Target, a tail fiber assembly protein from Enterobacterales: MNYYYSATTNAFYPVSMKPDYVAAGTFPDDARLVDDSVFDAFSVGKDGKVRVAGADGLPVWGDIPPPTPEALREQAESQKRQLLRKAAEIIAPLQDAVDLDMATKEEKAALLA

Starting binder, a 71-residue minibinder: QMEELMEEIREEVEANPDMTPLEVEKYARRLAKEYKESMGQEEAYQMQYNFNDKGMPELMAYVAKLRKEAQ

Modelled complex:
């Protein structure tokens, strides 16, 4: 067995890395060794499902919860911030290209050299 | 998505050789949270699993390797 699973964190922890997690203070008290087949079955995604901690302390597949109104608002605001950042990154290079095209033929040749 | 996250974390670790393992973990979790906030719910849950189960162990091993080579 090569992995611990923690119902508290809903995460697997490699046995070889336990000392590192303990040193960082992030190794869960409820971590338990699990068969490698548990890791293989639940360490990859499953379409339309989410991994959750089962009542027995092992992972199970559950349904994706609906977003709260607050989560939807936060998602929309995050997407807006990303679009504004991406727009700024695009505008700056495009502005440089426009300025270059507006330069005289002589100035443009010098800049391109 | 997760490969882009891991690359950005590795670049920060390489640029800051004095970061402790705890500081690296804290930075990595913060950046992972930012990536998840730009995703749909299913993608965010799947990224959380991959980060917790594979990404973080690989990062901690990488940091340990870099610190050993620096000695």
């Amino acid at each position: 067995m090569n992995y611990y699973y923690s119902a508290t964190t809903n995460a697997f922890y490699p046995v070889s890395m336990k000392p590192d997690y303990v040193a960082a203070g992030t190794f869960p008290d409820d971590a338990r060794l699990v068969d490698d087949s548990v890791f293989d079955a639940f360490s990859v995604g499953k379409d339309g499902k989410v991994r959750v901690a089962g009542a027995d302390g092992l992972p199970v597949w559950g349904d994706i919860p609906p977003p709260t109104p607050e989560a939807l608002r936060e998602q929309a605001e995050s997407q807006k911030r990303q679009l504004l950042r991406k727009a700024a990154e695009i505008i700056a290079p495009l502005q440089d290209a426009v300025d270059l095209d507006m330069a005289t033929k002589e100035e443009k040749a010098a800049l391109l050299a | 998505q997760m490969e882009e996250l891991m690359e950005e974390i590795r670049e920060e670790v390489e640029a800051n050789p004095d970061m402790t393992p705890l500081e690296v973990e804290k930075y990595a979790r913060r950046l992972a949270k930012e990536y998840k906030e730009s995703m749909g719910q299913e993608e965010a849950y799947q990224m959380q699993y991959n980060f917790n189960d594979k990404g973080m162990p690989e990062l901690m091993a990488y940091v340990a390797k870099l610190r050993k080579e620096a000695q």

All structures and effects on binding here come from a model's assessment of the interface, so they are computed rather than measured.

## Design 1

The binder mutations are p.Glu37Lys/p.Gln41Leu/p.Asn50Gln. Gln41 lies against target Pro67, while Glu37 grazes target Gln75 and Ser78, and Asn50 grazes target Ser43. Predicted binding is about unchanged, and the starting binder remains the reference. The variant cannot be placed reliably, so contacts offer no explanation.

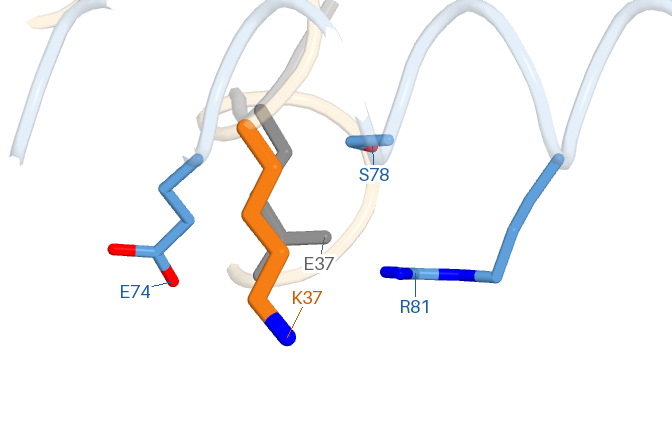
p.Glu37Lys near target Glu74, Ser78 and Arg81, with the old side chain gray, the new one orange and target residues blue. Throughout, dashed lines are the polar contacts of just the one model drawn; the text goes by what most predictions agree on, which may be fewer bonds.

## Design 2

In p.Glu25Gln/p.Tyr49Leu/p.Ala61Ile, the best-connected binder residue replaced is Tyr49, which packs against target Val50 and Arg51 and hydrogen bonds to the latter's backbone. Glu25 touches target Thr26, and Ala61 brushes target Met17. Computed binding holds level. Leu49 keeps only the Arg51 packing, but Gln25 hydrogen bonds to Thr26 and Ile61 rests on Met17, so gains may offset losses.

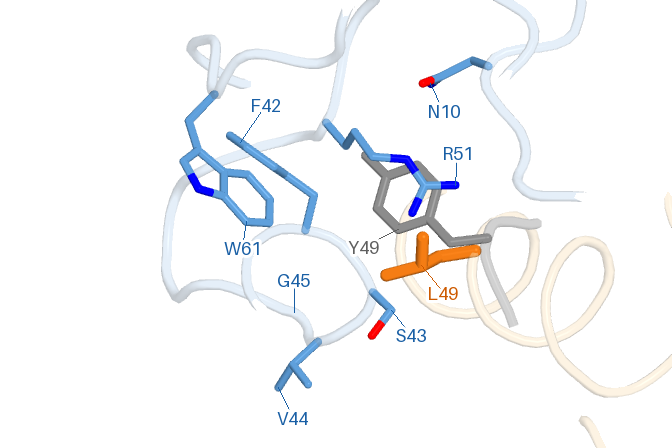
p.Tyr49Leu among target Asn10, Ser43 and Arg51.

## Design 3

Next is p.Glu37Asn/p.Asn50Tyr/p.Asp53Thr. Binder Glu37 and Asn50 are peripheral, whereas Asp53, in helix 3, forms a salt bridge with target Arg51, packs against target Phe12 and hydrogen bonds to its backbone. This is a poorer predicted binder, with no dependable pose. Losing Asp53 is a plausible cause, since threonine has no charge to pair with arginine.

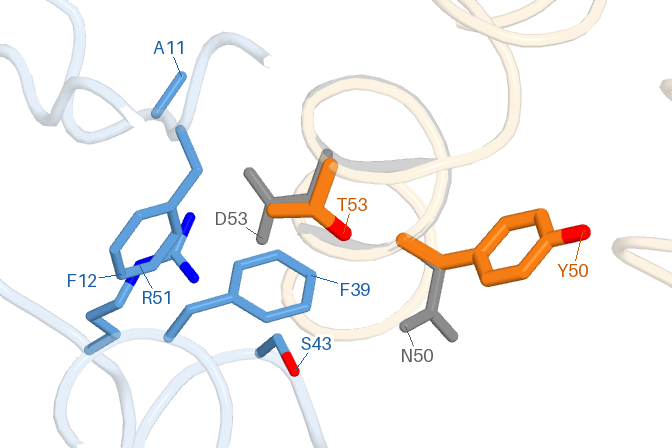
p.Asp53Thr and p.Asn50Tyr, overlaid on the reference pose, near target Phe12, Ser43 and Arg51.

## Design 4

With p.Glu25Ile/p.Ser38Val/p.Gln41Thr, the binder changes where it meets target Thr26, Ser78/Gln82 (only faintly) and Pro67, respectively. Predicted binding is weaker, and the placement is uncertain. All the new residues are β-branched, and valine and threonine in particular tend to suit helices poorly, which may contribute.

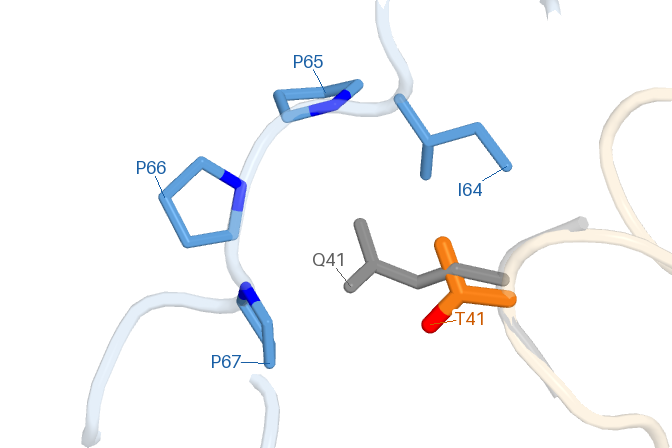
p.Gln41Thr, overlaid on the reference pose, beside target Ile64 to Pro67.

## Design 5

The set p.Glu37Pro/p.Tyr49Ile/p.Asn50Gln replaces binder Tyr49, on target Val50 and Arg51, along with its two loosely engaged companions. The predicted effect is neutral. Ile49 still packs against Arg51, Pro37 skims target Gln79 and Gln82, Gln50 has no stable partner, and binder Tyr45 picks up target Ile64. The ring at position 49 again looks dispensable.

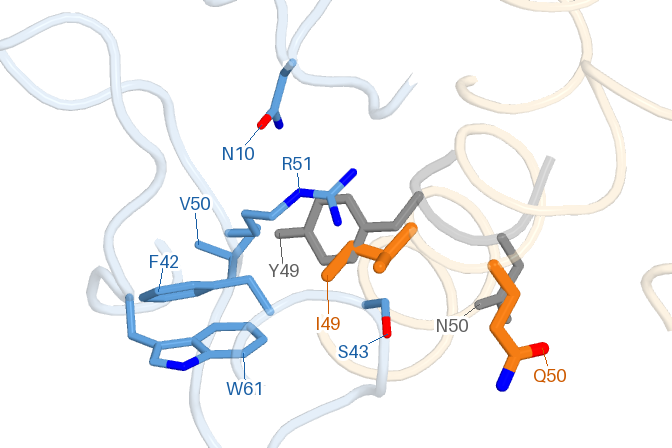
p.Tyr49Ile and p.Asn50Gln near target Ser43, Val50 and Arg51.

## Design 6

Here p.Gln46Asn/p.Tyr49Asn/p.Met60Phe alters binder Tyr49 again, plus Gln46 and Met60, which only brush target Gly45 and Met17. Computed binding goes up, and this becomes the reference. Asn46 stays marginal, Asn49 packs against and hydrogen bonds to target Arg51, and Phe60 settles on target Asp20 and Tyr21. A polar partner for arginine and a broad ring against tyrosine could both help, but their shares cannot be separated.

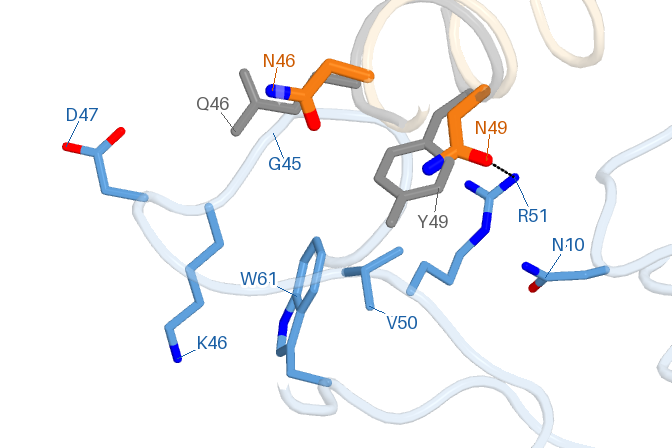
p.Tyr49Asn and p.Gln46Asn near target Gly45, Val50 and Arg51.

## Design 7

The pair is p.Pro21Leu/p.Met56Ile. Binder Pro21, in helix 2, sits on target Ala23 and Ala24, and Met56 by now only grazes target Tyr21. Predicted binding is much stronger, so both mutations enter the reference. Binder Leu21 contacts target Asp20 and Ala24, Ile56 packs against target Tyr21, and binder Pro57 and Phe60 both reach target Met17. Together the mutations seem to tighten a hydrophobic cluster on this target helix.

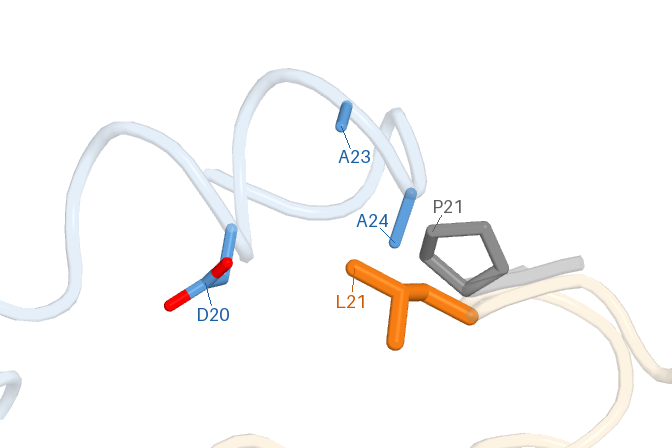
p.Pro21Leu facing target Asp20, Ala23 and Ala24.

## Design 8

In p.Leu22Ile/p.Glu42Asp/p.Ile56Trp, binder Leu22 starts on target Ala24 and Ile56 on target Tyr21. Binder Glu42 hydrogen bonds to the backbone of target Gly48 and packs against target Ile64, close to the like-charged Asp47. The result is a far poorer predicted binder without a trustworthy pose. Aspartate may be too short for the hydrogen bond, or tryptophan too bulky for the cluster.

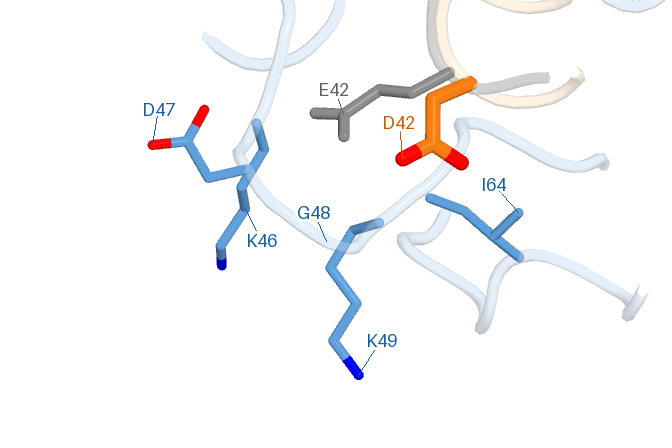
p.Glu42Asp beside target Asp47, Gly48 and Ile64.

## Design 9

The mutations p.Glu42Arg/p.Asn49Asp/p.Lys54Thr change binder charges at Glu42 (near target Asp47 and Gly48), Asn49 (on target Arg51) and Lys54 (grazing target Phe39 and Ser43). The predicted effect is negative. Asp49 gains a salt bridge with Arg51, and binder Tyr35 meets target Gln82. However, Arg42 keeps only target Ile64, Thr54 has no steady partner, and binder Gln41 loses its hydrogen bond to the backbone of target Pro65. The lost backbone bonds may outweigh the better charge pairing.

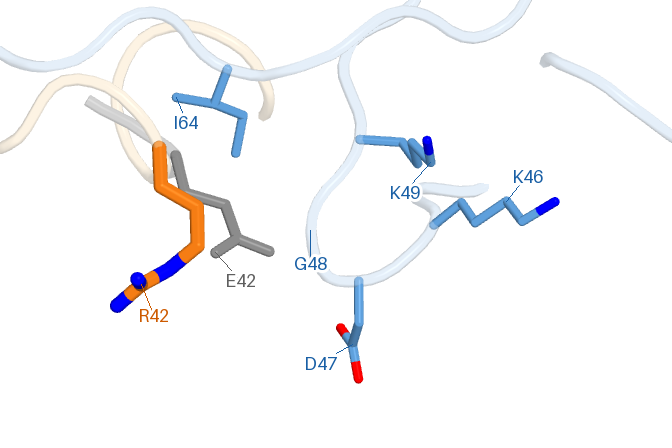
p.Glu42Arg beside target Asp47, Gly48 and Ile64.

## Design 10

With p.Glu25Tyr/p.Glu42Gly/p.Ile56Val, the binder residues replaced are Glu25, now hydrogen bonded to target Thr26; Glu42, on target Gly48 and Ile64; and Ile56, on target Tyr21. Computed binding drops sharply. Val56 and Tyr25 still pack against their partners, but the Thr26 and Gly48 hydrogen bonds vanish, and Gly42 hardly reaches Ile64. Those losses probably matter, and glycine may also loosen helix 3.

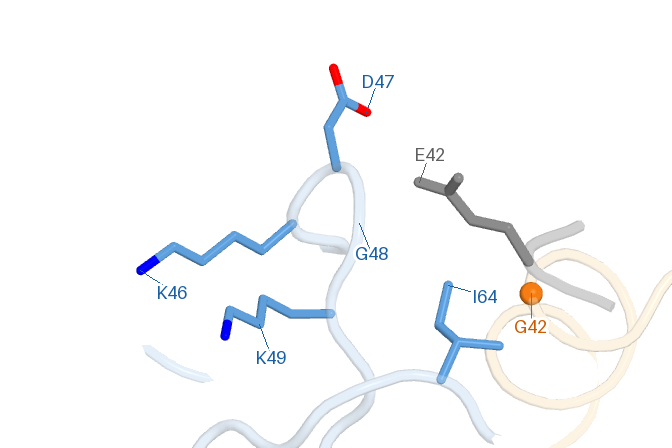
p.Glu42Gly near target Asp47, Gly48 and Ile64.

## Design 11

In p.Ala28Gly/p.Lys54Arg/p.Tyr62Phe, binder Ala28 and Tyr62 have no lasting target contact, and Lys54 merely brushes target Phe39 and Ser43. This is a better predicted binder and takes over as the reference, with all three mutations. Arg54 hydrogen bonds to both the side chain and backbone of Ser43, as its multi-donor guanidinium allows. Gly28 and Phe62 stay off the target, making Arg54 the likeliest contributor, though it is not tested alone.

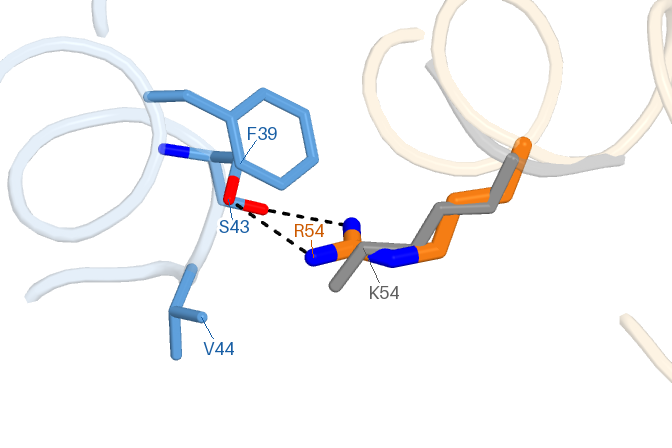
p.Lys54Arg near target Phe39, Ser43 and Val44.

## Design 12

Next, p.Leu22Ser/p.Gln41Trp/p.Pro57His replaces binder Leu22 on target Ala24, Gln41 on target Pro65 and Pro67, and Pro57 on target Pro14 and Met17. Predicted binding is much weaker. Ser22 keeps Ala24, Trp41 extends to target Ala71 and His57 to target Tyr21, but hydrogen bonds to Pro65 and from binder Asn49 to target Arg51 disappear. The added bulk may disturb the fit.

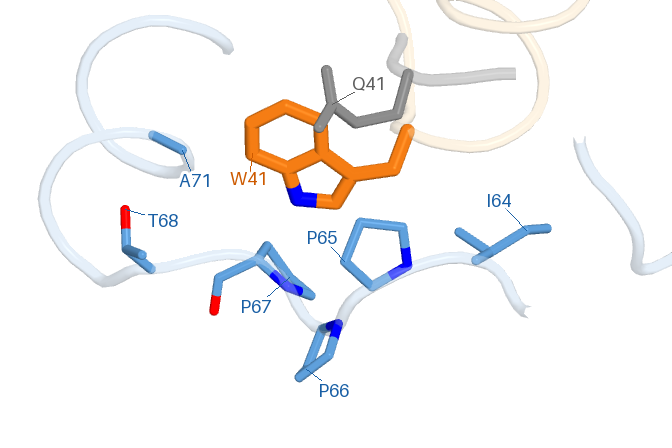
p.Gln41Trp alongside target Pro65, Pro67 and Ala71.

## Design 13

The pair p.Ile56Val/p.Glu58Ala changes binder Ile56, on target Tyr21, and Glu58, which has no regular partner. Computed binding stays about the same, as does the reference. Val56 still packs against Tyr21, and Ala58 makes no steady contact. Valine's apparent tolerance here suggests that positions 25 and 42 account for the drop in design 10.

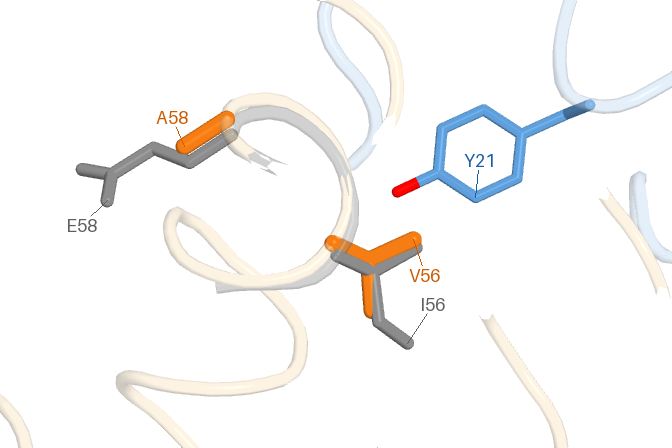
p.Ile56Val and p.Glu58Ala, shown with target Tyr21.

## Design 14

In p.Met39His/p.Asn52Met/p.Asp53Ile, binder loop residue Met39 has a backbone hydrogen bond with target Gln75, Asn52 touches target Ala11, and Asp53 links target Phe12 and Arg51. The predicted effect is strongly negative, and no reliable pose emerges. As in design 3, removing the Asp53 carboxylate is a likely factor, though other mutations accompany it both times.

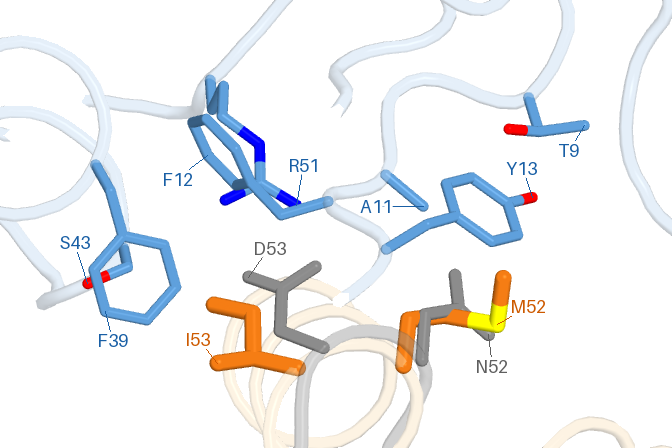
p.Asp53Ile and p.Asn52Met, overlaid on the reference pose, near target Ala11, Phe12 and Arg51.

## Design 15

The mutations p.Glu37Tyr/p.Ile56Asp act on binder Glu37, close to the like-charged target Glu74, and Ile56, on target Tyr21. Computed binding falls steeply. Tyr37 hydrogen bonds to Glu74 and packs against it and target Gln75, but Asp56 loses Tyr21. The pose shifts, with binder Leu22 and Glu25 leaving target Ala24 and Thr26 for Tyr21. A charge inside the hydrophobic cluster is the probable culprit.

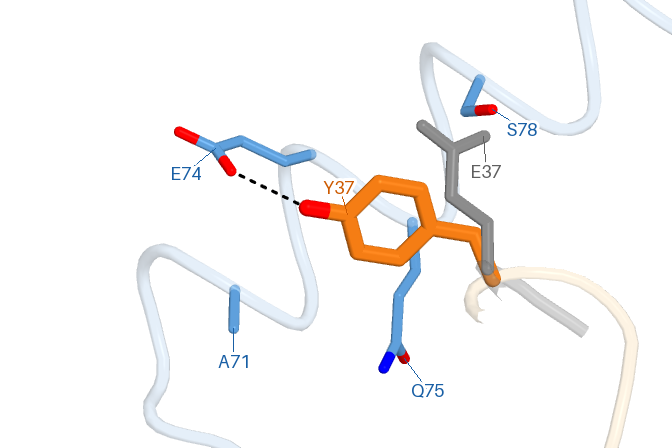
p.Glu37Tyr, with the old binder overlaid on the new pose, near target Glu74, Gln75 and Ser78.

## Design 16

With p.Asn52Leu/p.Ile56Leu/p.Phe60Tyr, the binder changes at Asn52 (on target Ala11), Ile56 (on target Tyr21) and Phe60 (on target Met17, Asp20 and Tyr21). It is a much poorer predicted binder. Leu52 keeps Ala11, but Leu56 hardly reaches Tyr21, and Tyr60 trades Met17 for target Ala24. Binder Leu21, Leu22 and Tyr45 lose packing too. The cluster appears sensitive to shape as well as hydrophobicity.

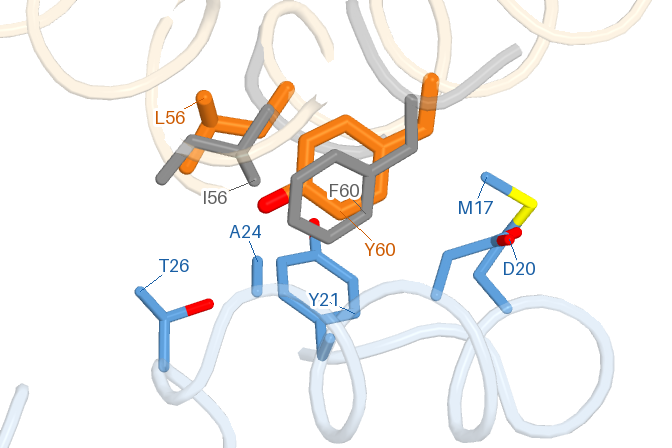
p.Phe60Tyr and p.Ile56Leu against target Met17, Asp20, Tyr21 and Ala24.

## Design 17

The pair p.Asn49Gly/p.Phe60Ile removes binder Asn49, bonded to target Arg51, and Phe60, spread over target Met17, Asp20 and Tyr21. Predicted binding is far weaker, and the binder cannot be positioned with confidence. Glycine offers Arg51 no side chain and isoleucine covers less surface than a ring, so either could be responsible.

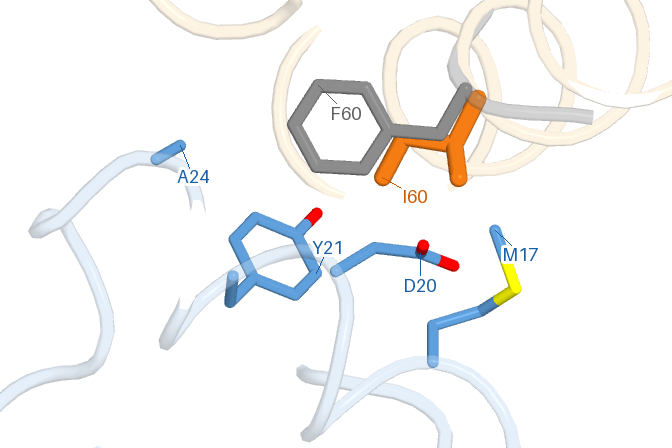
p.Phe60Ile, overlaid on the reference pose, near target Met17, Asp20 and Tyr21.

## Design 18

In p.Glu42Tyr/p.Tyr45Met/p.Phe60Tyr, binder Glu42 starts on target Gly48 and Ile64, Tyr45 on target Val50, Ile64 and Pro65, and Phe60 in the cluster at target Tyr21. Computed binding goes down a long way. Tyr42 hydrogen bonds to the backbone of target Lys46, Gly48 and Lys49, and Tyr60 to target Thr26. Yet Met45 loses Pro65, Tyr60 loses target Met17, binder Gln41 leaves target Pro65 and Pro67, and binder Asn49 switches its hydrogen bond from target Arg51 to Asn10. The new contacts seem to come at the expense of more useful ones.

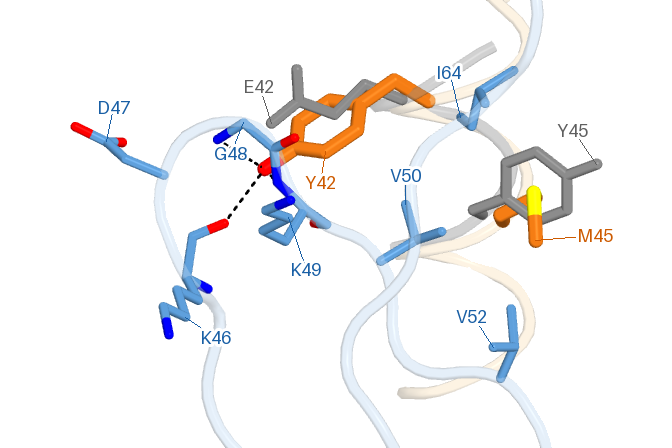
p.Glu42Tyr and p.Tyr45Met near target Lys46 to Val50 and Ile64.

## What the predictions favor

The best overall is design 11, a far better predicted binder than the start, with a confidently modelled interface. It carries p.Pro21Leu/p.Ala28Gly/p.Gln46Asn/p.Tyr49Asn/p.Lys54Arg/p.Met56Ile/p.Met60Phe/p.Tyr62Phe.

Its sequence: QMEELMEEIREEVEANPDMTLLEVEKYGRRLAKEYKESMGQEEAYNMQNNFNDRGIPELFAFVAKLRKEAQ

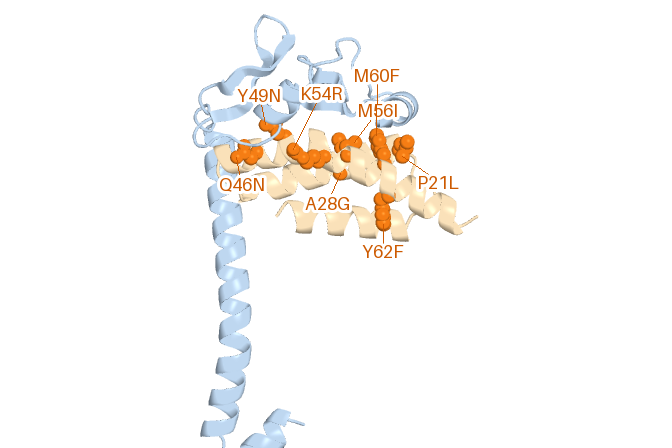
The final complex, with the target pale blue, the binder pale orange and side chains that differ from the start as orange spheres.

Around target Met17 to Ala24, the predictions favor close nonpolar packing from the binder: leucine at 21 and 22, isoleucine or valine at 56, proline at 57 and phenylalanine at 60. Binder Glu25 adds a hydrogen bond to target Thr26 at the edge.

The middle of the site favors polar partners: binder Asp53 for target Phe12 and Arg51, Asn49 for Arg51, and Arg54 for target Ser43. Further along, binder Gln41, Glu42 and Tyr45 hold target Gly48, Val50 and Ile64 to Pro67. Every design replacing Glu42 has weaker predicted binding, despite its closeness to target Asp47.

The predictions argue against replacing binder Asp53 or Phe60, putting charge or bulk at 56, and adding large rings at 41 or 42 that cost existing hydrogen bonds. Because the mutations always come in groups, these preferences for individual positions remain inferences.